Scientist: The most distinctive residue at this site is a histidine on one of the helices, in an HPt domain-containing protein from Algimonas. We start from a nanobody, with both chains numbered sequentially rather than by an antibody scheme.

The target is: MSERQIDFDHLNKYVGGDVALTREIFGLFVHQTEMWGRGLDPASDDDVWESVTHSLKGSAKAVGAVNLATLCEAAEALVGDKRRMGARDVAVQNIEFAIEQIRTEIQRWEHAQSLKDLRGE

The starting nanobody is: QVQLVESGGGSVQPGGSLRLSCVVSGYTFIIAAIGWFRQVPGKGLEWVSGISLIGGTTYYADSVKGRFTISQDNAKNTVYLQMNSLKPEDTAMYYCAAGWLPFRAPELYEYWGKGTQVTVSS

Here is the predicted structure of the unmutated complex.
């Protein structure tokens, strides 16, 4: 699916079109997806699983990554009697794919900004 | 379950200094940004300063830049706000807040302390 993964209208509400700030926020976000992504373990106790998925959801909502936030919300619920065999593994797989799509979109955005900088735009 | 406790507020004369502390406890691995906000009674929250806990990048409101310094001590799970050259208009309740990205908007921070009062008067 070639849907946009970042809602730039949402993000610009908080960064105001500031390219330098947007670049910093994206860098921090990508780092956070690497950090919490490695901590996203289907075998984790429910408290840890909820905490990590909650943090990914919060970070995703903040940058406007709506699809990732939705996936994290669904994953967050996979505790207690809703912790079905294999469900967390599927959730991790879907979350990892969404993160990769977001990283690609951020790289594309960065390339576009670099071209504008070279042109003085 | 993240808890934030501010301390270090008090009364000082104009030109004085205070250092605020924000001690973070609980599941600290689930947060990545701390912001300081302040509020004068009857007004909304004003963003003062922020720090990314990953990498240590710091941010300041124009009104405090050059006078305030935010820093972190990873070993103590504590973020500091050093406030120098204090002015009467810095009088406010100061809150630390925790979230994931160092935005200026208070609605993007999930965890909040109870605040510490700073009063600057002659």

How does it sit around that histidine, H54?

Colleague: All structures and binding effects here are computed, with none of them measured. The binder's W100 and E110, both in CDR3, meet the target's H54. Binder residues 101 to 103 cover a largely hydrophobic patch formed by the target's L11, Y14, I25, L28 and A62. CDR1 lies near the target's W36 and S55, and CDR2 runs from its E24 to M35.

Scientist: We begin with F29V/Y59F/F103Q. What happens?

Colleague: Predicted affinity is lower, so the starting design remains the baseline. In the binder, F103 lies against the target's L11, Y14, I25 and A62, whereas glutamine only hydrogen-bonds to the A62 backbone. V29 trades a backbone hydrogen bond to the target's W36 for contact with H54, and F59 stays beside the target's E24. Putting a polar amide on a greasy patch is a plausible cost, but the mutations aren't separated.

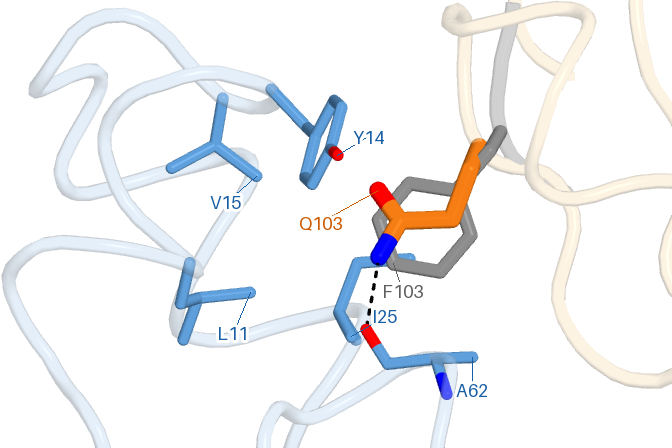
The binder's F103Q near the target's L11, Y14, V15, I25 and A62, with the old side chain gray, the new one orange and target residues blue. These views use one predicted model apiece and draw its polar contacts as dashes; the description keeps to bonds found in a majority of the models.

Scientist: What about A32S/I54E/W100Y?

Colleague: That comes out ahead in the prediction and becomes the baseline. The binder's Y100 keeps tryptophan's backbone hydrogen bond to the target's Q32 and still lies along S55, G58 and S59. It gives up touching W36, and its hydrogen bond moves from S55 to H54, a natural partner for a hydroxyl. The binder's S32 hydrogen-bonds to Q32, while its E54 retains the target's M35 but leaves H31. No single mutation can take the credit.

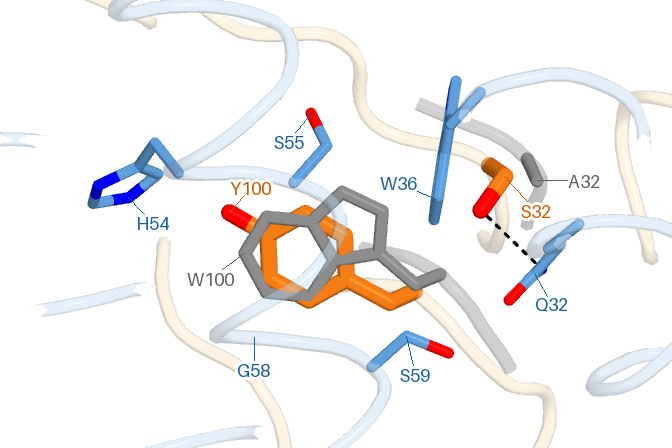
The binder's W100Y and A32S beside the target's Q32, W36, H54, S55, G58 and S59.

Scientist: With those carried forward, how does S32P/Y100F/E110I fare?

Colleague: The predicted effect is strongly negative. No reliable binding arrangement emerges, so I can only reason from the baseline. Phenylalanine and isoleucine cannot make the side-chain hydrogen bonds that the binder's Y100 and E110 offer the target's H54. Proline removes the hydroxyl at binder position 32 and constrains the backbone. Any of these could contribute.

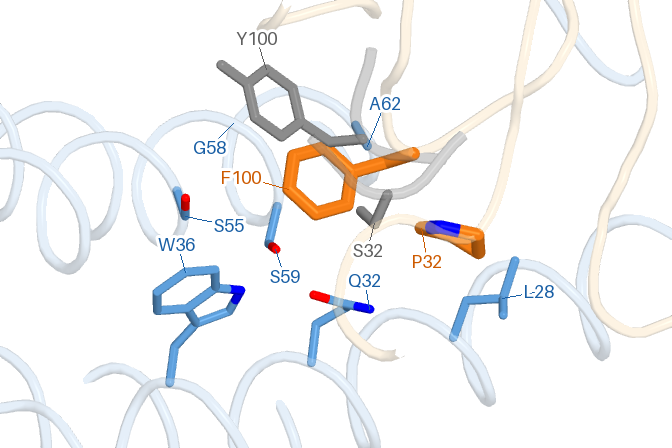
The binder's Y100F and S32P, with target residues including Q32, W36, S55 and G58.

Scientist: And Y59F/E107D/L108R?

Colleague: It underperforms badly in silico, with no trustworthy placement on the target. In the baseline, the binder's Y59 hydrogen-bonds to the target's E24, which phenylalanine cannot do. The binder's E107 and L108 both rest against the target's Y14. Shortening one and making the other long and charged may disrupt that packing, though the causes are entangled.

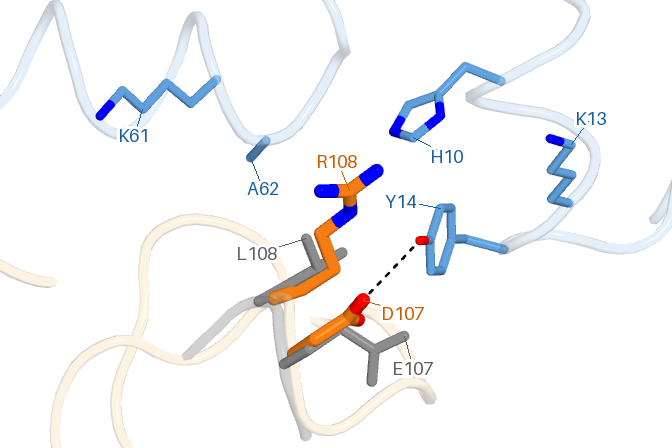
The binder's L108R and E107D near the target's H10, K13, Y14, K61 and A62.

Scientist: The next round is Y100R/L108D/E110N.

Colleague: That is predicted to be very damaging, and the complex is too uncertain to read. Arginine replaces the binder's ring lying over the target's G58, aspartate puts a charge where leucine meets the target's Y14, and asparagine shortens the reach toward H54. Flat rings often fit well over a helix glycine, so losing that fit is one possible reason.

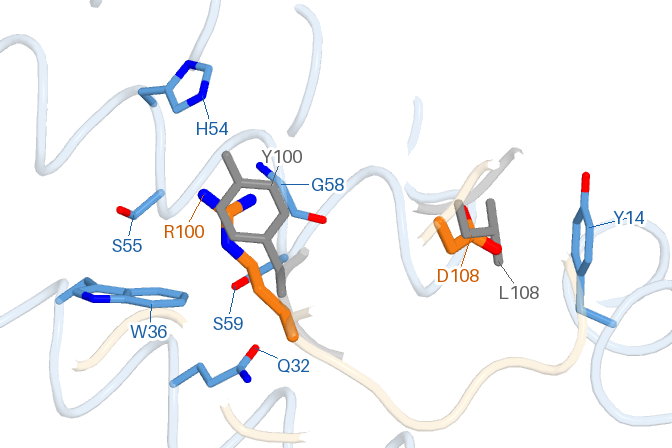
The binder's Y100R and L108D, with the target's Y14, Q32, H54, S55 and G58.

Scientist: What does T28P/I30N/S32N do in CDR1?

Colleague: It falls far behind in the prediction. The binder's T28 has a backbone hydrogen bond to the target's S51, and proline, which lacks an amide hydrogen, merely touches that residue. The binder's N32 only grazes the target's Q32, where serine hydrogen-bonds. N30 does form hydrogen bonds with the target's S55 and the S51 backbone, but the binder's F29 loses touch with the target's E50 and H54. New polar contacts evidently don't guarantee a better prediction.

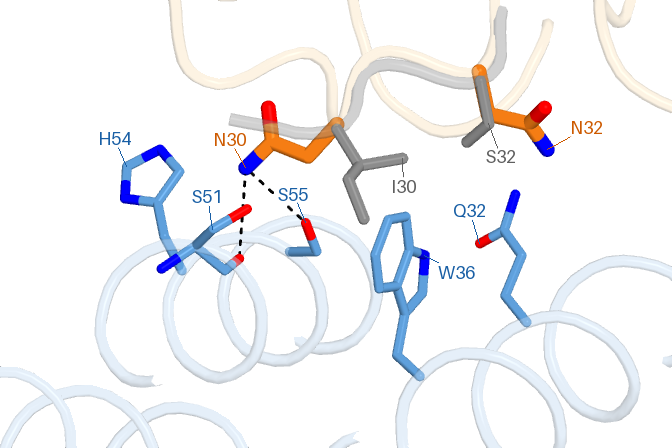
The binder's I30N and S32N among the target's Q32, W36, S51, H54 and S55.

Scientist: How about Y59V alone?

Colleague: Predicted affinity is much lower. The binder's tyrosine both leans on the target's E24 and hydrogen-bonds to it, while valine makes no lasting contact with the target. This CDR2 position seems to need reach. Valine removes ring and hydroxyl together, so their separate contributions remain open.

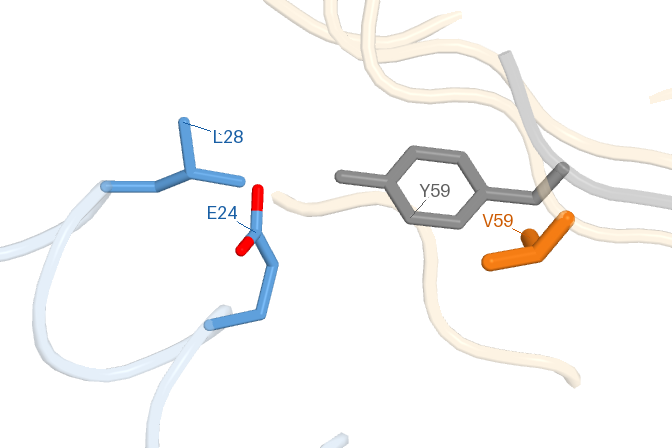
The binder's Y59V opposite the target's E24 and L28.

Scientist: Then T57S/Y100F/F103I?

Colleague: The predicted effect is heavily negative, and the nanobody finds no convincing position. The binder's T57 hardly reaches the target's E24 to begin with, which makes the CDR3 mutations likelier suspects. F100 lacks the hydroxyl for the target's H54, and I103 offers a smaller, branched shape where a ring spans the target's L11, Y14, V15, I25 and A62.

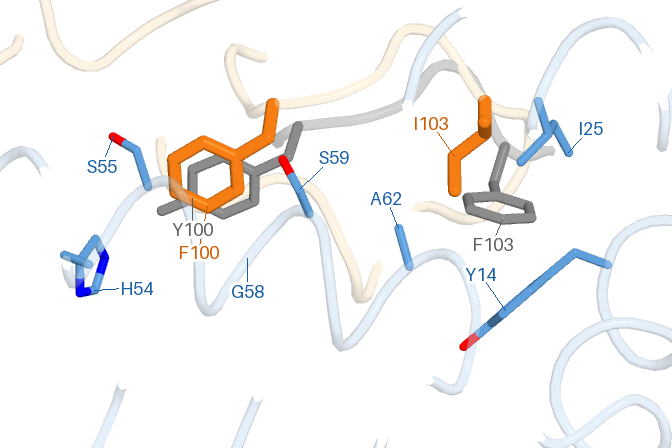
The binder's Y100F and F103I, with the target's Y14, I25, H54, G58 and A62.

Scientist: What is the result for S52R/Y100N/F103I?

Colleague: It also underperforms by a wide margin in silico, without a dependable model of the complex. The binder's S52 sits against the target's hydrophobic L28, a potentially awkward place for arginine's charge. Asparagine at binder position 100 can hydrogen-bond but lacks tyrosine's length and flat face, and the ring at 103 is gone too. I can't apportion the loss.

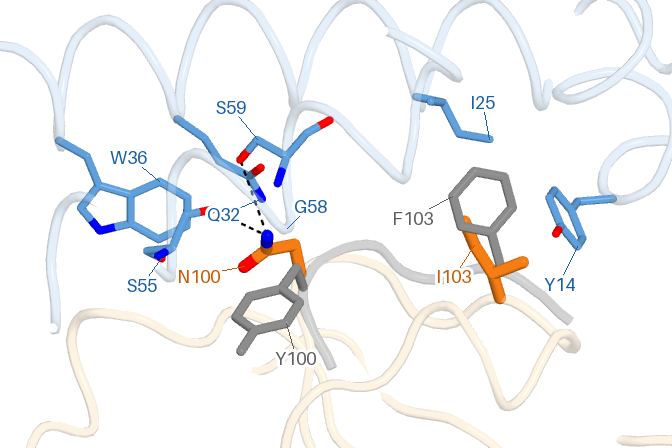
The binder's Y100N and F103I, with the target's Y14, I25, Q32, S55 and G58.

Scientist: And S52I by itself?

Colleague: It is predicted to be tolerated, about level with the baseline, and isn't carried forward. Isoleucine touches the target's L28 just as serine does. Elsewhere, the binder's E107 gains a hydrogen bond to the target's Y14, while its F29 loses the target's E50. There appears to be room for a larger nonpolar side chain at 52, but no clear reward.

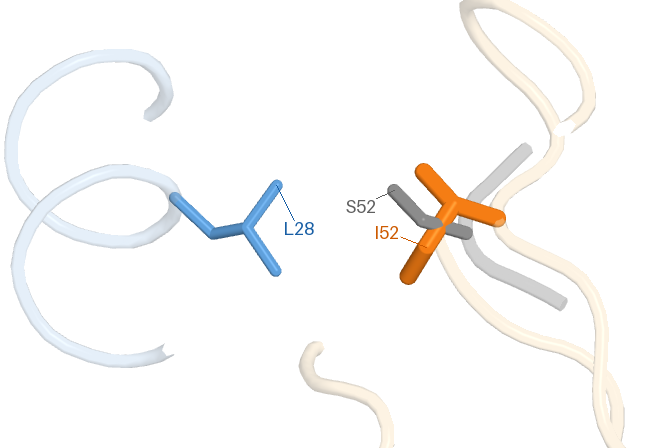
The binder's S52I next to the target's L28.

Scientist: E110D keeps the charge. How does that round go?

Colleague: Predicted affinity drops sharply. The binder's glutamate hydrogen-bonds to the target's H54, but aspartate, one methylene shorter, scarcely reaches it. CDR1 loosens too, with the binder's T28 losing its bond to the target's S51 and its F29 leaving H54. I infer that the carboxylate must be held at the right distance, and that charge alone is insufficient.

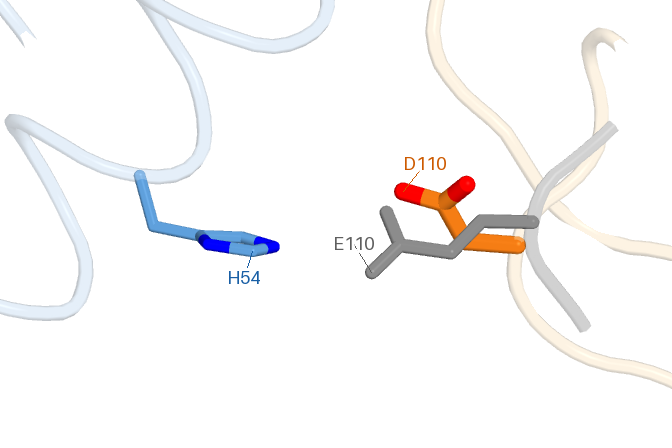
The binder's E110D beside the target's H54.

Scientist: What about A105L?

Colleague: The mutation is predicted to be severely damaging. The binder's alanine sits against the target's Y14, and with leucine there is no credible bound structure. Leucine may be too bulky for that spot or may disturb the CDR3 loop, though the contacts can't establish either.

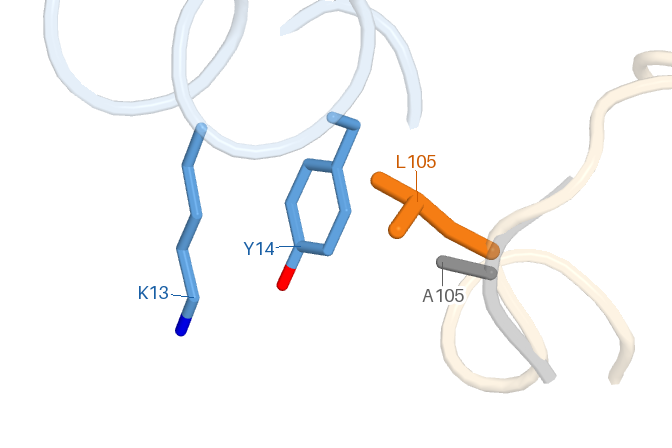
The binder's A105L near the target's K13 and Y14, with the variant laid onto the earlier design's pose.

Scientist: Now I30Y/T57E/Y100H.

Colleague: That lands well behind in the prediction, and the nanobody shifts on the target. The binder's Y30 touches the target's H54, giving up isoleucine's contact with W36 and backbone bond to S55. The binder's H100 keeps the backbone bond to Q32 and contact with G58, but loses H54, S55 and S59. Its E57 only brushes the target's H31. A larger residue at 30 and a shorter one at 100 may together unseat the loops.

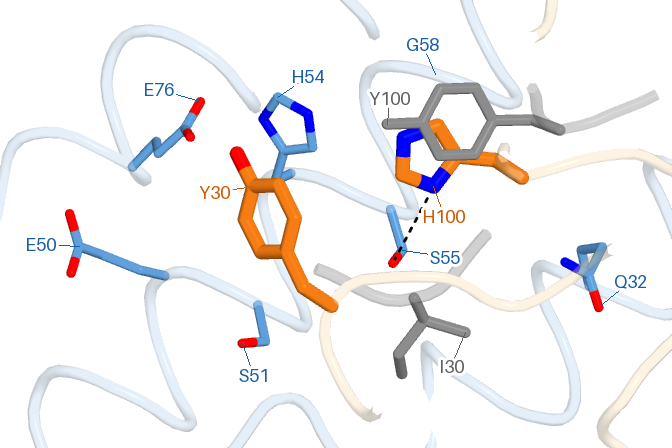
The binder's Y100H and I30Y, with target residues including Q32, S51, H54, S55 and G58.

Scientist: F103H retains an aromatic ring. What does the prediction say?

Colleague: The predicted effect is markedly negative, leaving the binding arrangement unresolved. The binder's phenylalanine nestles among the target's L11, Y14, V15, I25 and A62. Histidine is smaller and has polar nitrogens that are costly to bury without partners. This single mutation suggests that the patch favors a large nonpolar ring, consistent with the variants carrying glutamine or isoleucine there.

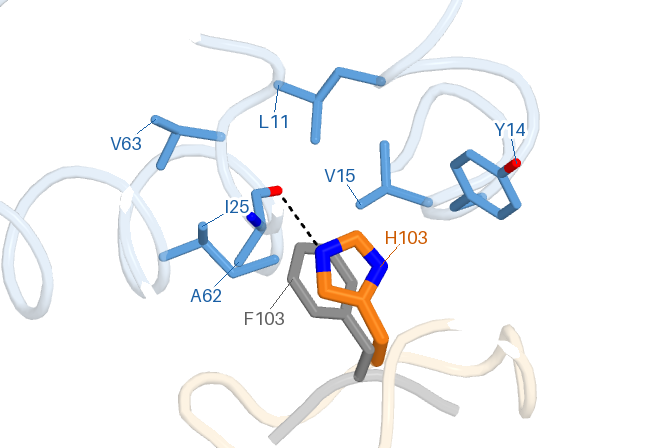
The binder's F103H among the target's L11, Y14, V15, I25, A62 and V63.

Scientist: How does E107T compare?

Colleague: It underperforms the baseline substantially in silico. The binder's glutamate lies along the target's Y14, while the short, branched threonine makes only glancing contact. Length may matter, and so may the lost charge, with the target's K13 nearby. The modest contact changes don't fully explain so large a drop.

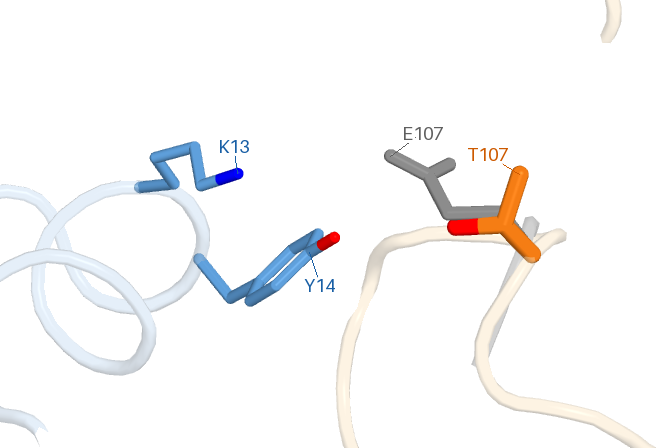
The binder's E107T near the target's K13 and Y14.

Scientist: And S32A, which restores the starting residue?

Colleague: That is predicted to be advantageous, and it becomes the baseline. The binder's serine hydrogen-bonds to the target's Q32, whereas alanine rests against the target's W36. A methyl group beside the indole may be worth more than a hydrogen bond that competes with water. It also suggests that the earlier gain comes from I54E, W100Y or both, rather than from A32S.

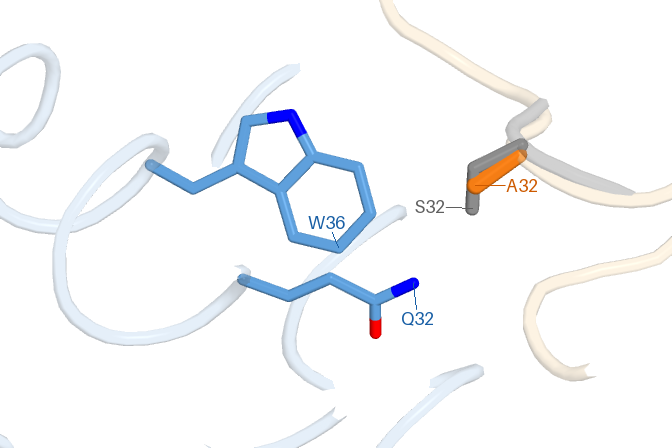
The binder's S32A beside the target's Q32 and W36.

Scientist: On that baseline, what does I30L give?

Colleague: Predicted affinity is lower, so isoleucine stays. Leucine keeps the backbone hydrogen bond to the target's S55 and adds contact with S51. However, the binder's Y100 loses its hydrogen bond to the target's H54 and now touches W36, while the binder's L101 leaves the target's F29. Moving a branch in CDR1 may be enough to nudge CDR3 out of its preferred fit.

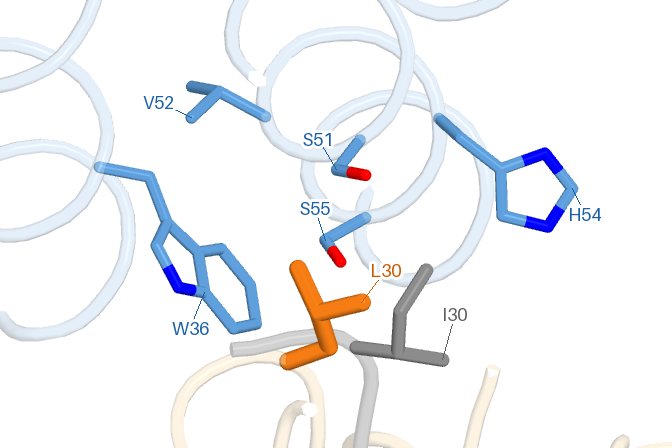
The binder's I30L near the target's W36, S51, V52, H54 and S55.

Scientist: Which design is best overall?

Colleague: The one carrying I54E/W100Y relative to the start, which it outperforms in silico. In its model, the binder's E54 hydrogen-bonds to the target's H31. The predicted interface is moderately confident, and whether it really binds is unknown.

Its sequence is: QVQLVESGGGSVQPGGSLRLSCVVSGYTFIIAAIGWFRQVPGKGLEWVSGISLEGGTTYYADSVKGRFTISQDNAKNTVYLQMNSLKPEDTAMYYCAAGYLPFRAPELYEYWGKGTQVTVSS

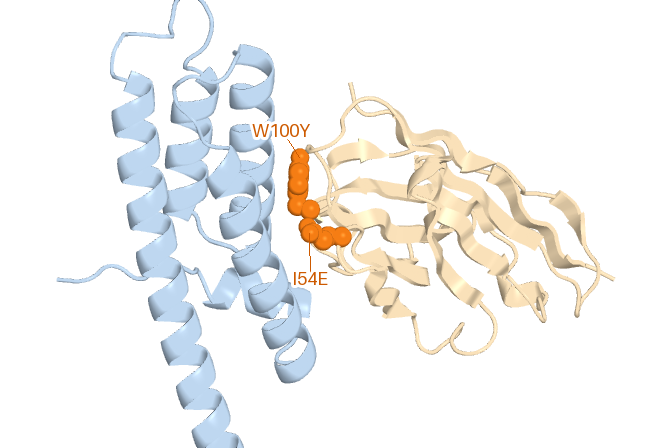
The whole final complex, with the target pale blue, the binder pale orange and the side chains that differ from the start as orange spheres.

Scientist: So what does this target want from a binder?

Colleague: The predictions favor a CDR3 that serves both the target's H54 and its hydrophobic patch. For H54, that means a full-length glutamate at binder position 110 and a tyrosine at 100, although tyrosine is never tested apart from other mutations. For the patch, it means phenylalanine at 103, with the unvaried L101 and P102 covering the target's I25 and L28. Around the target's Y14, they favor the binder's small A105 and long E107, with L108 alongside.

Outside CDR3, they favor isoleucine at binder position 30, alanine at 32 against the target's W36, and tyrosine at 59 reaching its E24. Glutamate at binder position 54 accompanies the predicted gain, and 52 accepts serine or isoleucine. They argue against shortening binder residues 59, 107 or 110, adding bulk at 105, or making 103 polar.